Changing a minibinder against the tail of an AAA family ATPase

An aspartate one residue from the end of the chain gave this site its character, offering a negative charge and backbone hydrogen-bonding groups just beyond the edge of a β-strand. It belonged to the target, an AAA family ATPase from Verrucomicrobiae, possibly a single domain of the protein. All structures and binding changes described here came from computation, and none was measured.

Target sequence: MRQCHVVSGPAGAGKSVSARQLAAELGACLIDSDIATERLVRAGLDLAGLDPDDRDSPAYKRAYRDAVYEAMFDIAVANLPQVPVVLAGPFTREGGEADWPARLEQRLGVRPVMHFVWCPPELRRERMIARGEERDRPKLRDWETYAASCREERPVWDHVYWTADL

Starting binder, 74 residues: MAIRVLEAEETPDEIVLIVEFRGKTYEIEYNRRYRTVPVEPSEAVDLLVELIRLVRKGGISFEKLFERLAEEAR

Co-folded model of the target and the binder:
Amino acid sequence: MRQCHVVSGPAGAGKSVSARQLAAELGACLIDSDIATERLVRAGLDLAGLDPDDRDSPAYKRAYRDAVYEAMFDIAVANLPQVPVVLAGPFTREGGEADWPARLEQRLGVRPVMHFVWCPPELRRERMIARGEERDRPKLRDWETYAASCREERPVWDHVYWTADL
Amino acid sequence: MAIRVLEAEETPDEIVLIVEFRGKTYEIEYNRRYRTVPVEPSEAVDLLVELIRLVRKGGISFEKLFERLAEEAR
Repeated sequence: MRQCHVVSGPAGAGKSVSARQLAAELGACLIDSDIATERLVRAGLDLAGLDPDDRDSPAYKRAYRDAVYEAMFDIAVANLPQVPVVLAGPFTREGGEADWPARLEQRLGVRPVMHFVWCPPELRRERMIARGEERDRPKLRDWETYAASCREERPVWDHVYWTADL
Repeated sequence: MAIRVLEAEETPDEIVLIVEFRGKTYEIEYNRRYRTVPVEPSEAVDLLVELIRLVRKGGISFEKLFERLAEEAR
């Protein structure tokens, strides 16, 4: 039986850890937005003369956001006949869209189990600093602007709720 | 508004608690390997927020918090 799980949440909340746990427990294929297309996004931003670590600007969102998610869904559809799949990504806008799990069912052929991973923004900041990841640099460079753009509200659809330890 | 611990089981891999919070019963888990806290059922948002508040107030980890809560079950 193939299952699909979607793990959402803001940067630094621990999505990757929760997604790895689920994938290990299910024997699932893990498709993480920070892994799946990362090198192509960097290469494309470099070619355009843009910051290759940008993941939050309108320019990034116009060029890549939907394309990244669609690539992840294409890979999921190709694999769901054979193995369970865990999809991990921010999905911030989609958290406010009550019909999104139904649209995912249409897109994937199976209703996914939804997960939301969250912790307070100050803890997320601390985690990003400790990790030292280059793609987090724009957020940390102007934390107040980034934090003001975040949605701290839970998704409007049913989900398993998670947090992670430091 | 206290978390009341009804049952606790500790193993090398996890700490599992059955707790009562605001008149409802929840199962919460600390996974020692992944250092995660999944909370079921999904309507348990107020419990998750309270757990986070306790960690921040106490200046401790979730692992330590769960260990202390497990001791309170006794």

In the starting model, the binder's fourth strand paired with the target's edge strand, with backbone hydrogen bonds from binder R35, V37 and V39 to target D165, T163 and Y161. Binder Y30, F62 and E63 also gathered around that aspartate, D165. The binder's first helix covered target Y161 and T163, while binder Y34 and T36 reached a target helix carrying V17 and Q21. Each mutant was made from the running best, initially this design, and compared with it. Changes always refer to the binder.

In silico, the affinity of Y30F/R35Q/R56V fell far below that of the starting design. Binder Y30 had hydrogen-bonded to target D165, and R35 had formed a salt bridge with it, whereas R56 only grazed target E122. The mutant could not be placed reliably. Losing both a hydroxyl and a positive charge beside the aspartate was a plausible cause.

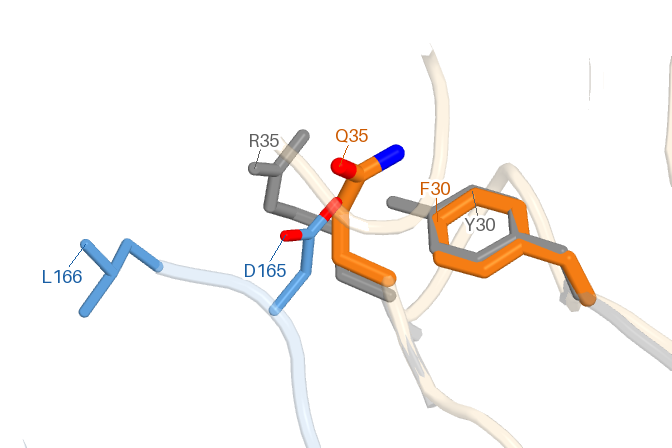
R35Q and Y30F near target D165 and L166, overlaid on the earlier pose, with old side chains gray, new ones orange and target residues blue. These views use one predicted model apiece and draw its polar contacts as dashes; the text goes by what most predictions agree on, which may be fewer bonds.

E29T/P38M tightened the binder's predicted hold and became the running best. In the pairing strand, P38 had rested on target W162, and methionine reached V160 as well. Proline also lacks a backbone NH and fits strands poorly, so its removal may have helped. On the third strand, T29 gave up the glutamate's faint contact with target Q21, though its share of the gain could not be separated.

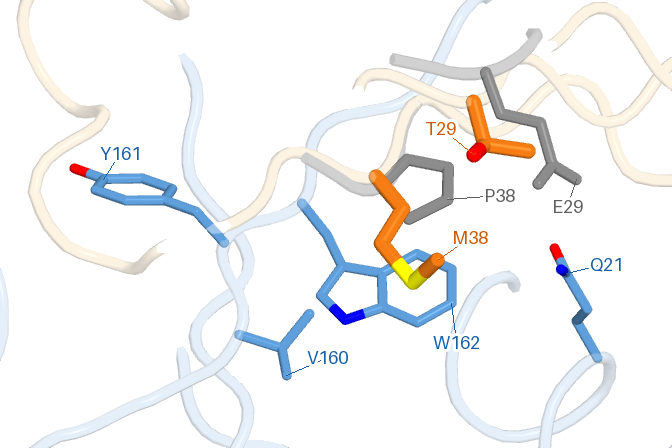
P38M and E29T with target Q21, V160 and W162.

Modelled with the target, R35K/V45T appeared a much weaker binder, with no dependable pose. Lysine kept the charge that faced target D165, but lacks arginine's flat, multi-donor head. Threonine put a hydroxyl where V45, in the first helix, had packed against target R154 and Y161. Either could have been responsible.

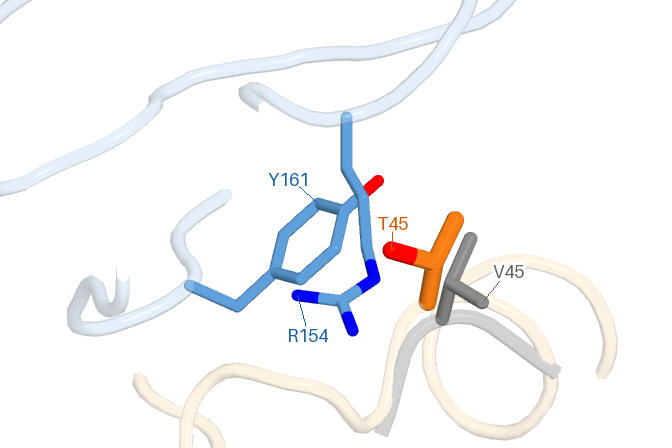
V45T beside target R154 and Y161, overlaid on the earlier pose.

Incorporating V45I/F62R was predicted to reduce affinity sharply, and the binder's position again became uncertain. F62, in the second helix, had lain across target T163, A164 and D165. Although arginine could in principle pair with the aspartate, it probably made a poor substitute for that ring. The extra bulk at 45 may also have mattered.

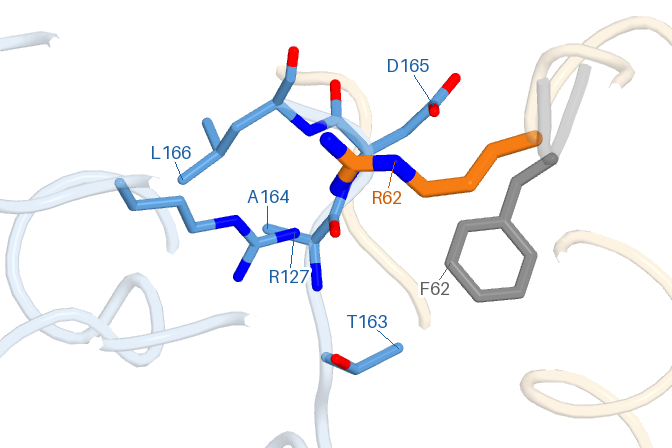
F62R near target T163, A164 and D165, overlaid on the earlier pose.

In computed binding, Y30F/R35Q/F62L was a long step backward. It altered three side chains around target D165 together, removing a hydrogen-bond donor, a charge and an aromatic ring. No trustworthy complex emerged to show which mattered most.

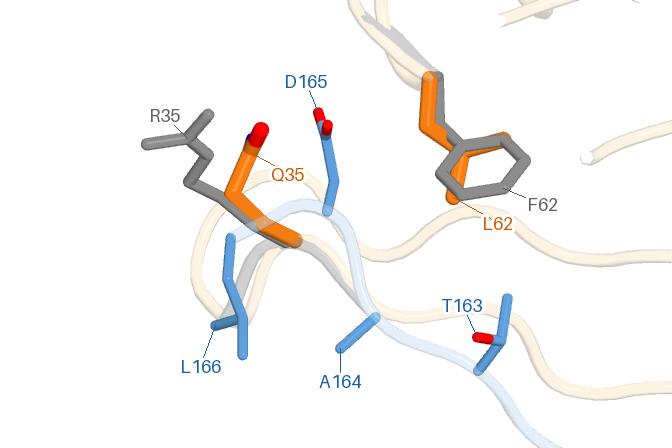
F62L and R35Q near target T163 to L166, overlaid on the earlier pose.

Y30F/R35I/S42E greatly lowered expected affinity and likewise yielded no convincing pose. Target D165 again lost both polar side-chain partners. In the loop after the pairing strand, glutamate replaced a small serine that had sat against target H159, possibly bringing an unwelcome charge near target D158.

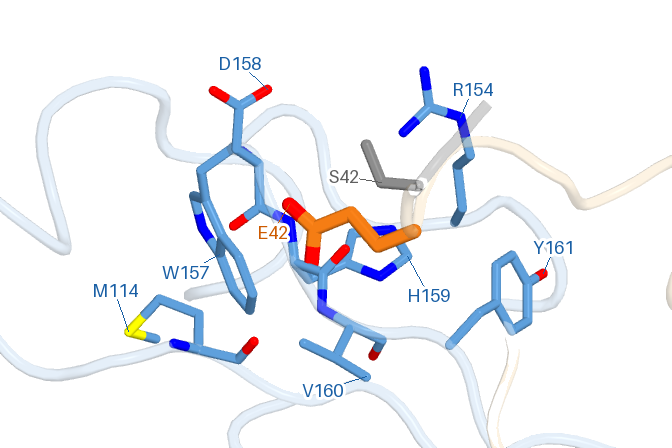
S42E near target D158 and H159, overlaid on the earlier pose.

The predicted affinity of M38I/P41G was on par with the running best, so neither change was kept. Isoleucine still touched target W162 but no longer V160, and binder S42 lost its contact with target H159. Neither proline nor glycine at loop position 41 engaged the target consistently. Position 38 seemed to tolerate more than one hydrophobic shape.

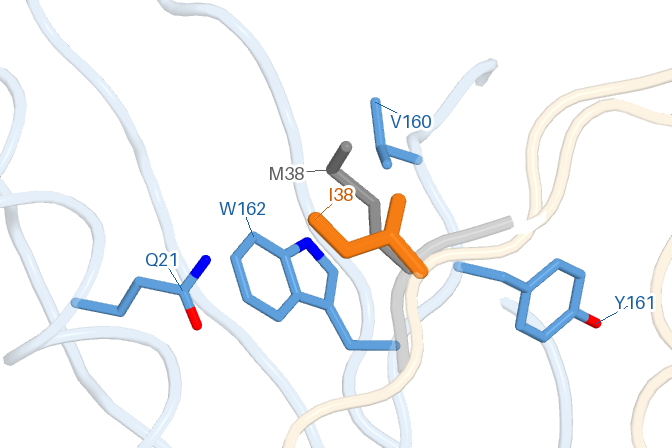
M38I with target V160 and W162.

With Y34R/L48F/I52L, the modelled hold became far looser, and the binder settled in a different pose. L48 had packed on target W118, Y161 and T163, but phenylalanine lay against L22, H115, V160 and W162. Position 52 moved from target C119 and P120 to the fringe of Q3 and H5, and R34 left target Q21 for the like charge of R154. Reshaping the helix face may have spoiled the original fit, although the lost tyrosine was another suspect.

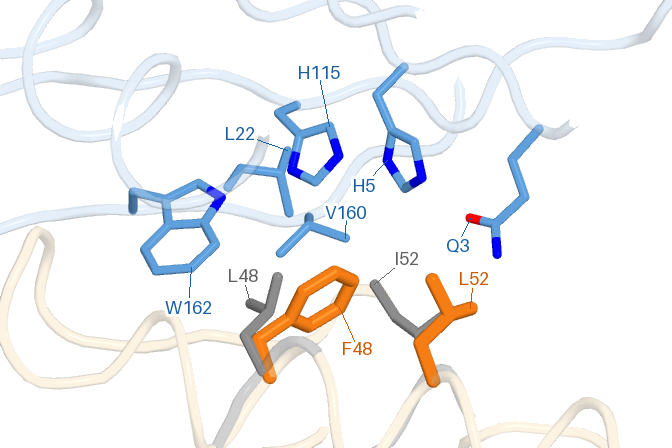
L48F and I52L near target Q3, H5, L22 and W162, with the old binder laid onto the new pose.

T36M/M38R/V49R looked a far stronger binder in the model and became the running best. T36 had touched target V17 and W162 and hydrogen-bonded to Q21. Methionine gave up that bond but spread across V17, S18, W162, T163 and A164, filling the space between the target's helix and strand. R38 kept the packing on target V160 and W162 and added a salt bridge to E25, showing how arginine can use both its greasy stem and its charged tip. In the first helix, R49 retained valine's contact with target W118 and hydrogen-bonded to the backbone of E152. The gain belonged to the trio as a whole.

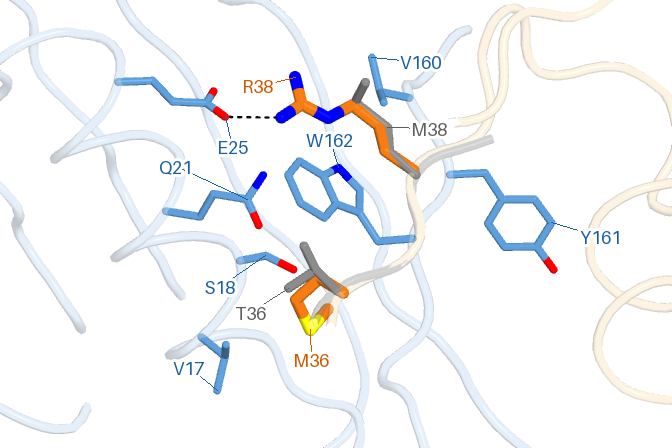
T36M and M38R with target V17, S18, E25, V160 and W162.

Adding P41G/E63K boosted predicted affinity further, and both changes were carried forward. G41 only brushed target H159 and Y161, but its neighbor S42 gained a hydrogen bond to target D158 and backbone pairing with H159. Glycine may have let the loop settle, although no such gain had appeared when it accompanied M38I. K63 kept its backbone hydrogen bond to target D165 while replacing a negative charge near that aspartate with a positive one.

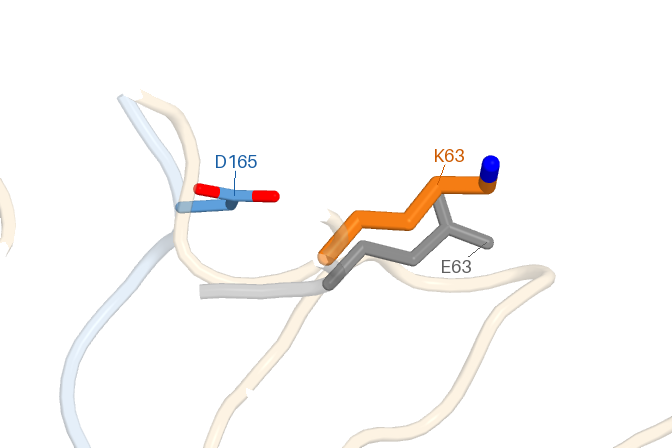
E63K beside target D165.

M36T/R49V was a major loss in computed binding. Threonine recovered its hydrogen bond to target Q21 but packed only on W162, and valine touched target W118 without reaching E152. Binder R35 also lost its salt bridge to target D165. Because R38 remained, this reversal suggested that M36, R49 or both mattered in their own right.

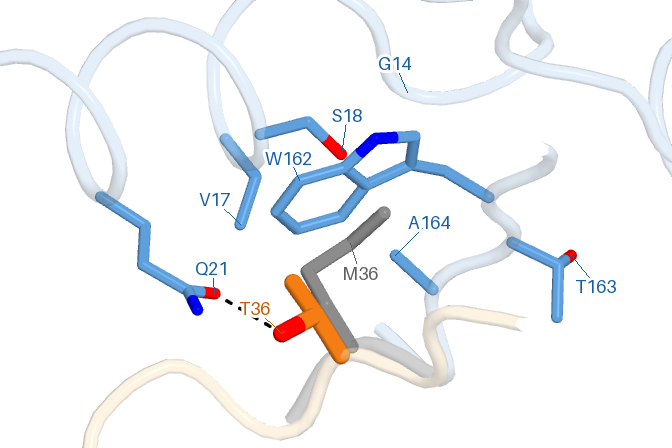
M36T with target V17, S18, Q21 and W162.

Y34I/V45I cut the expected affinity steeply. From its loop, Y34 had stretched along target V17, R20 and Q21, and the shorter isoleucine missed R20. I45 added target R154 to its contact with Y161, yet binder N31 lost target Q21 and S42 lost its backbone pairing with target H159. A local gain in contact thus came with losses elsewhere.

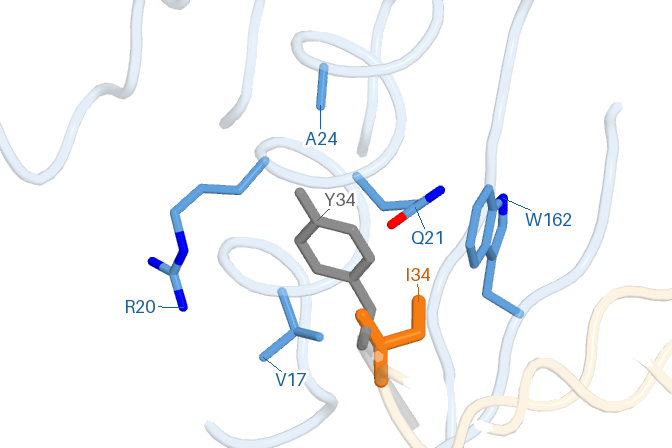
Y34I with target V17, R20 and Q21.

In silico, the affinity of T29S/E40T/V45I declined relative to the running best. Position 29 stayed clear of the target, loop position 40 still touched target V160, and 45 still touched target Y161. The difference appeared at binder S42, which lost hydrogen bonds to target R154 and D158. The changes on either side of it may have nudged the loop away.

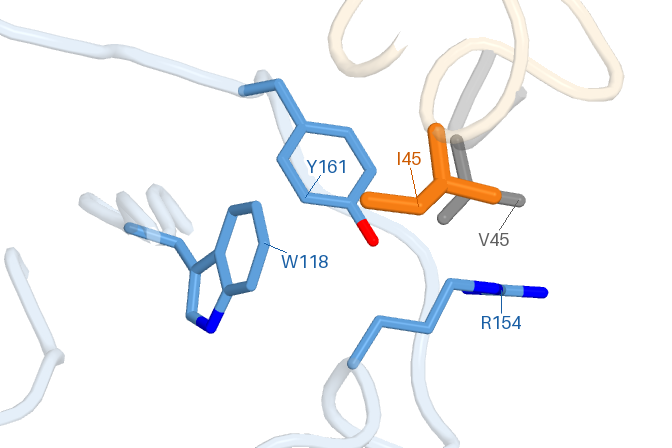
V45I with target R154 and Y161.

Y34I/K63R left the predicted hold much looser. Isoleucine again fell short of target R20, and R63 scarcely met target D165, where K63 had made a backbone hydrogen bond. Binder N31 lost target Q21, and R35 lost its salt bridge, so the disturbance spread beyond the changed positions.

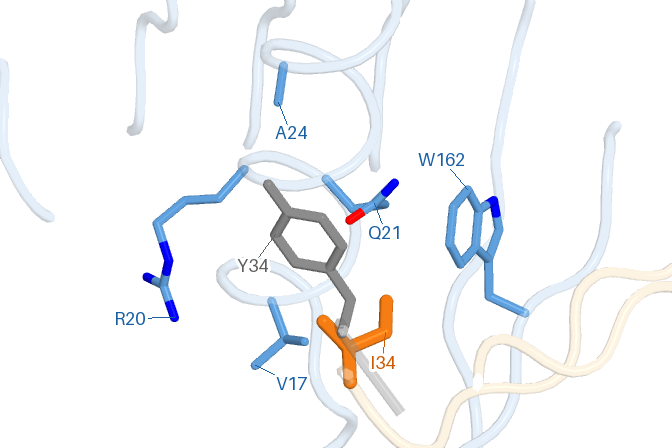
Y34I with target V17, R20, Q21 and A24.

As modelled, E40T/V45I/I52L seemed a weaker binder. T40 had no steady contact with target V160, and I45 gained nothing beyond target Y161. In the first helix, I52 had packed on target W118, P120 and T163, while leucine missed T163. The two are isomers, so any cost there probably came from shape.

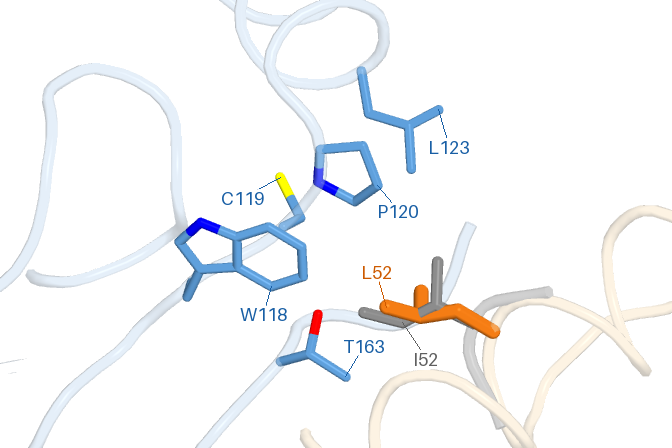
I52L with target W118, P120 and T163.

Introducing R35L/E40T/V45T was expected to reduce affinity greatly. Leucine preserved the backbone pairing with target D165 but lost the salt bridge and a hydrogen bond to the backbone of target L166. T40 hardly touched target V160. T45 did hydrogen-bond to target R154, but binder S42 lost its links to target R154 and H159. Both ends of the pairing strand thus had less support.

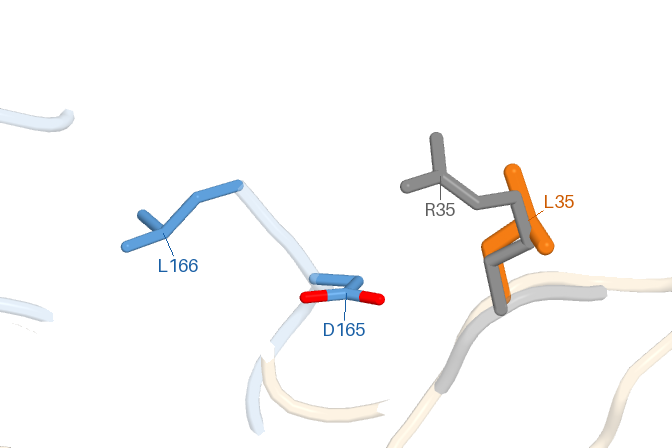
R35L beside target D165 and L166.

For predicted binding, M36F/R38M was a large setback, and no credible pose was found. Methionine at 38 could not form the salt bridge to target E25, though it had been accommodated earlier. That raised the suspicion that a rigid ring at 36 fitted poorly between target V17 and W162, where flexible methionine had lain.

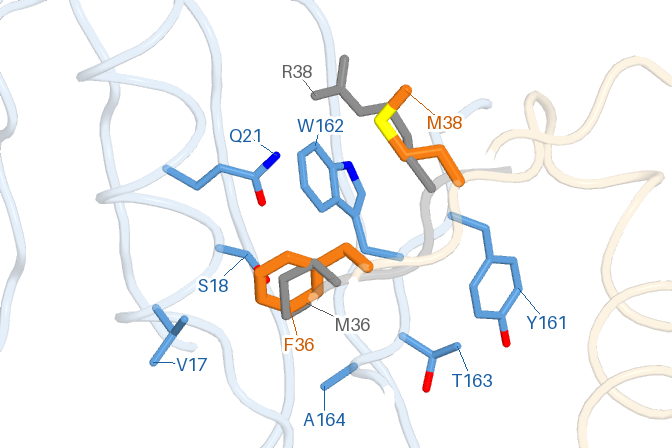
M36F and R38M near target V17, S18 and W162, overlaid on the earlier pose.

Y34V/S61H lowered modelled affinity by a wide margin. Valine reached only target V17, abandoning R20 and Q21, and histidine at loop position 61 merely skimmed target D165 and L166. Once more, binder N31 lost target Q21 and R35 lost its salt bridge.

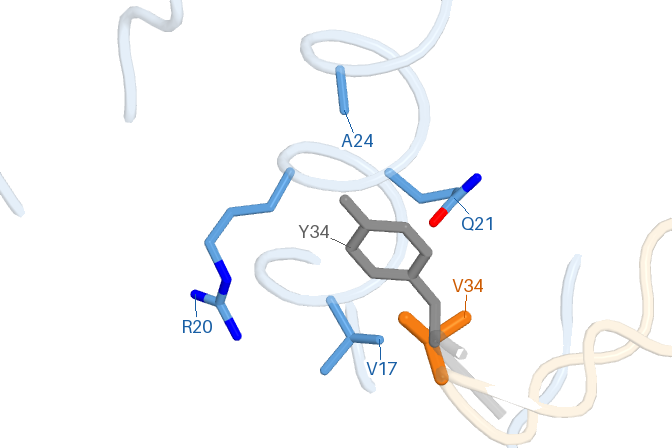
Y34V with target V17, R20 and Q21.

The computed affinity of T25V/Y34I dropped far below the running best. Position 25, on the third strand, made no steady target contact with either side chain, which pointed to Y34I as the likelier cause. The familiar losses recurred: target R20 at position 34, target Q21 at N31, and the salt bridge at R35. The tyrosine apparently helped to position its neighbors as well as covering the target helix.

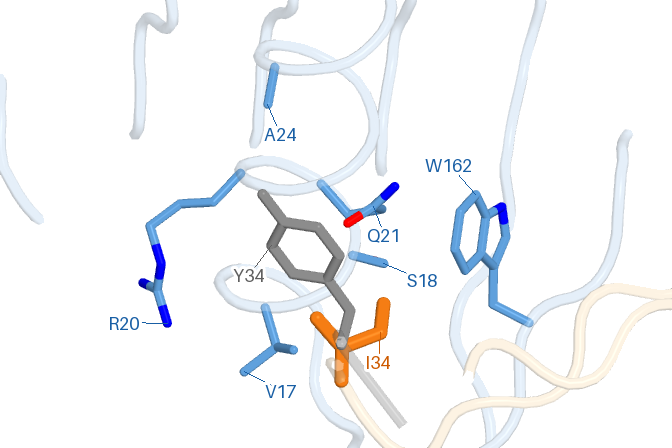
Y34I with target V17, S18, R20 and Q21.

The best design overall carried E29T/T36M/P38R/P41G/V49R/E63K. It had a confidently modelled interface and was predicted to bind far better than the start.

Final binder: MAIRVLEAEETPDEIVLIVEFRGKTYEITYNRRYRMVRVEGSEAVDLLRELIRLVRKGGISFKKLFERLAEEAR

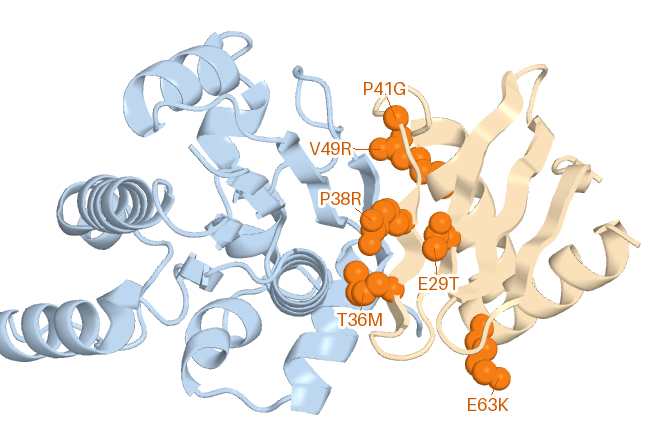
The final complex, with the target pale blue, the binder pale orange and side chains that differ from the start as orange spheres.

For this target, the predictions favored a binder strand paired with the target's edge through positions 35, 37 and 39, with support at both ends. At one end, target D165 was best surrounded by arginine at 35, tyrosine at 30 and phenylalanine at 62, with lysine at 63 nearby. At the other, glycine at 41 and serine at 42 accompanied close contact with target D158 and H159.

Toward the target helix, the models preferred a long aromatic side chain at 34, a flexible hydrophobic one at 36, and arginine at 38 to cover target W162 and reach E25. On the binder's first helix, they favored valine at 45, leucine at 48 and isoleucine at 52 over target Y161, T163, W118 and P120, with arginine at 49 reaching the backbone of target E152.

The predictions argued against shortening Y34, replacing R35 even with lysine, making position 45 larger or polar, or putting a ring at 36 or 48. Since every mutant combined changes, the best-supported warnings were those that recurred with different partners, at positions 34, 35 and 45.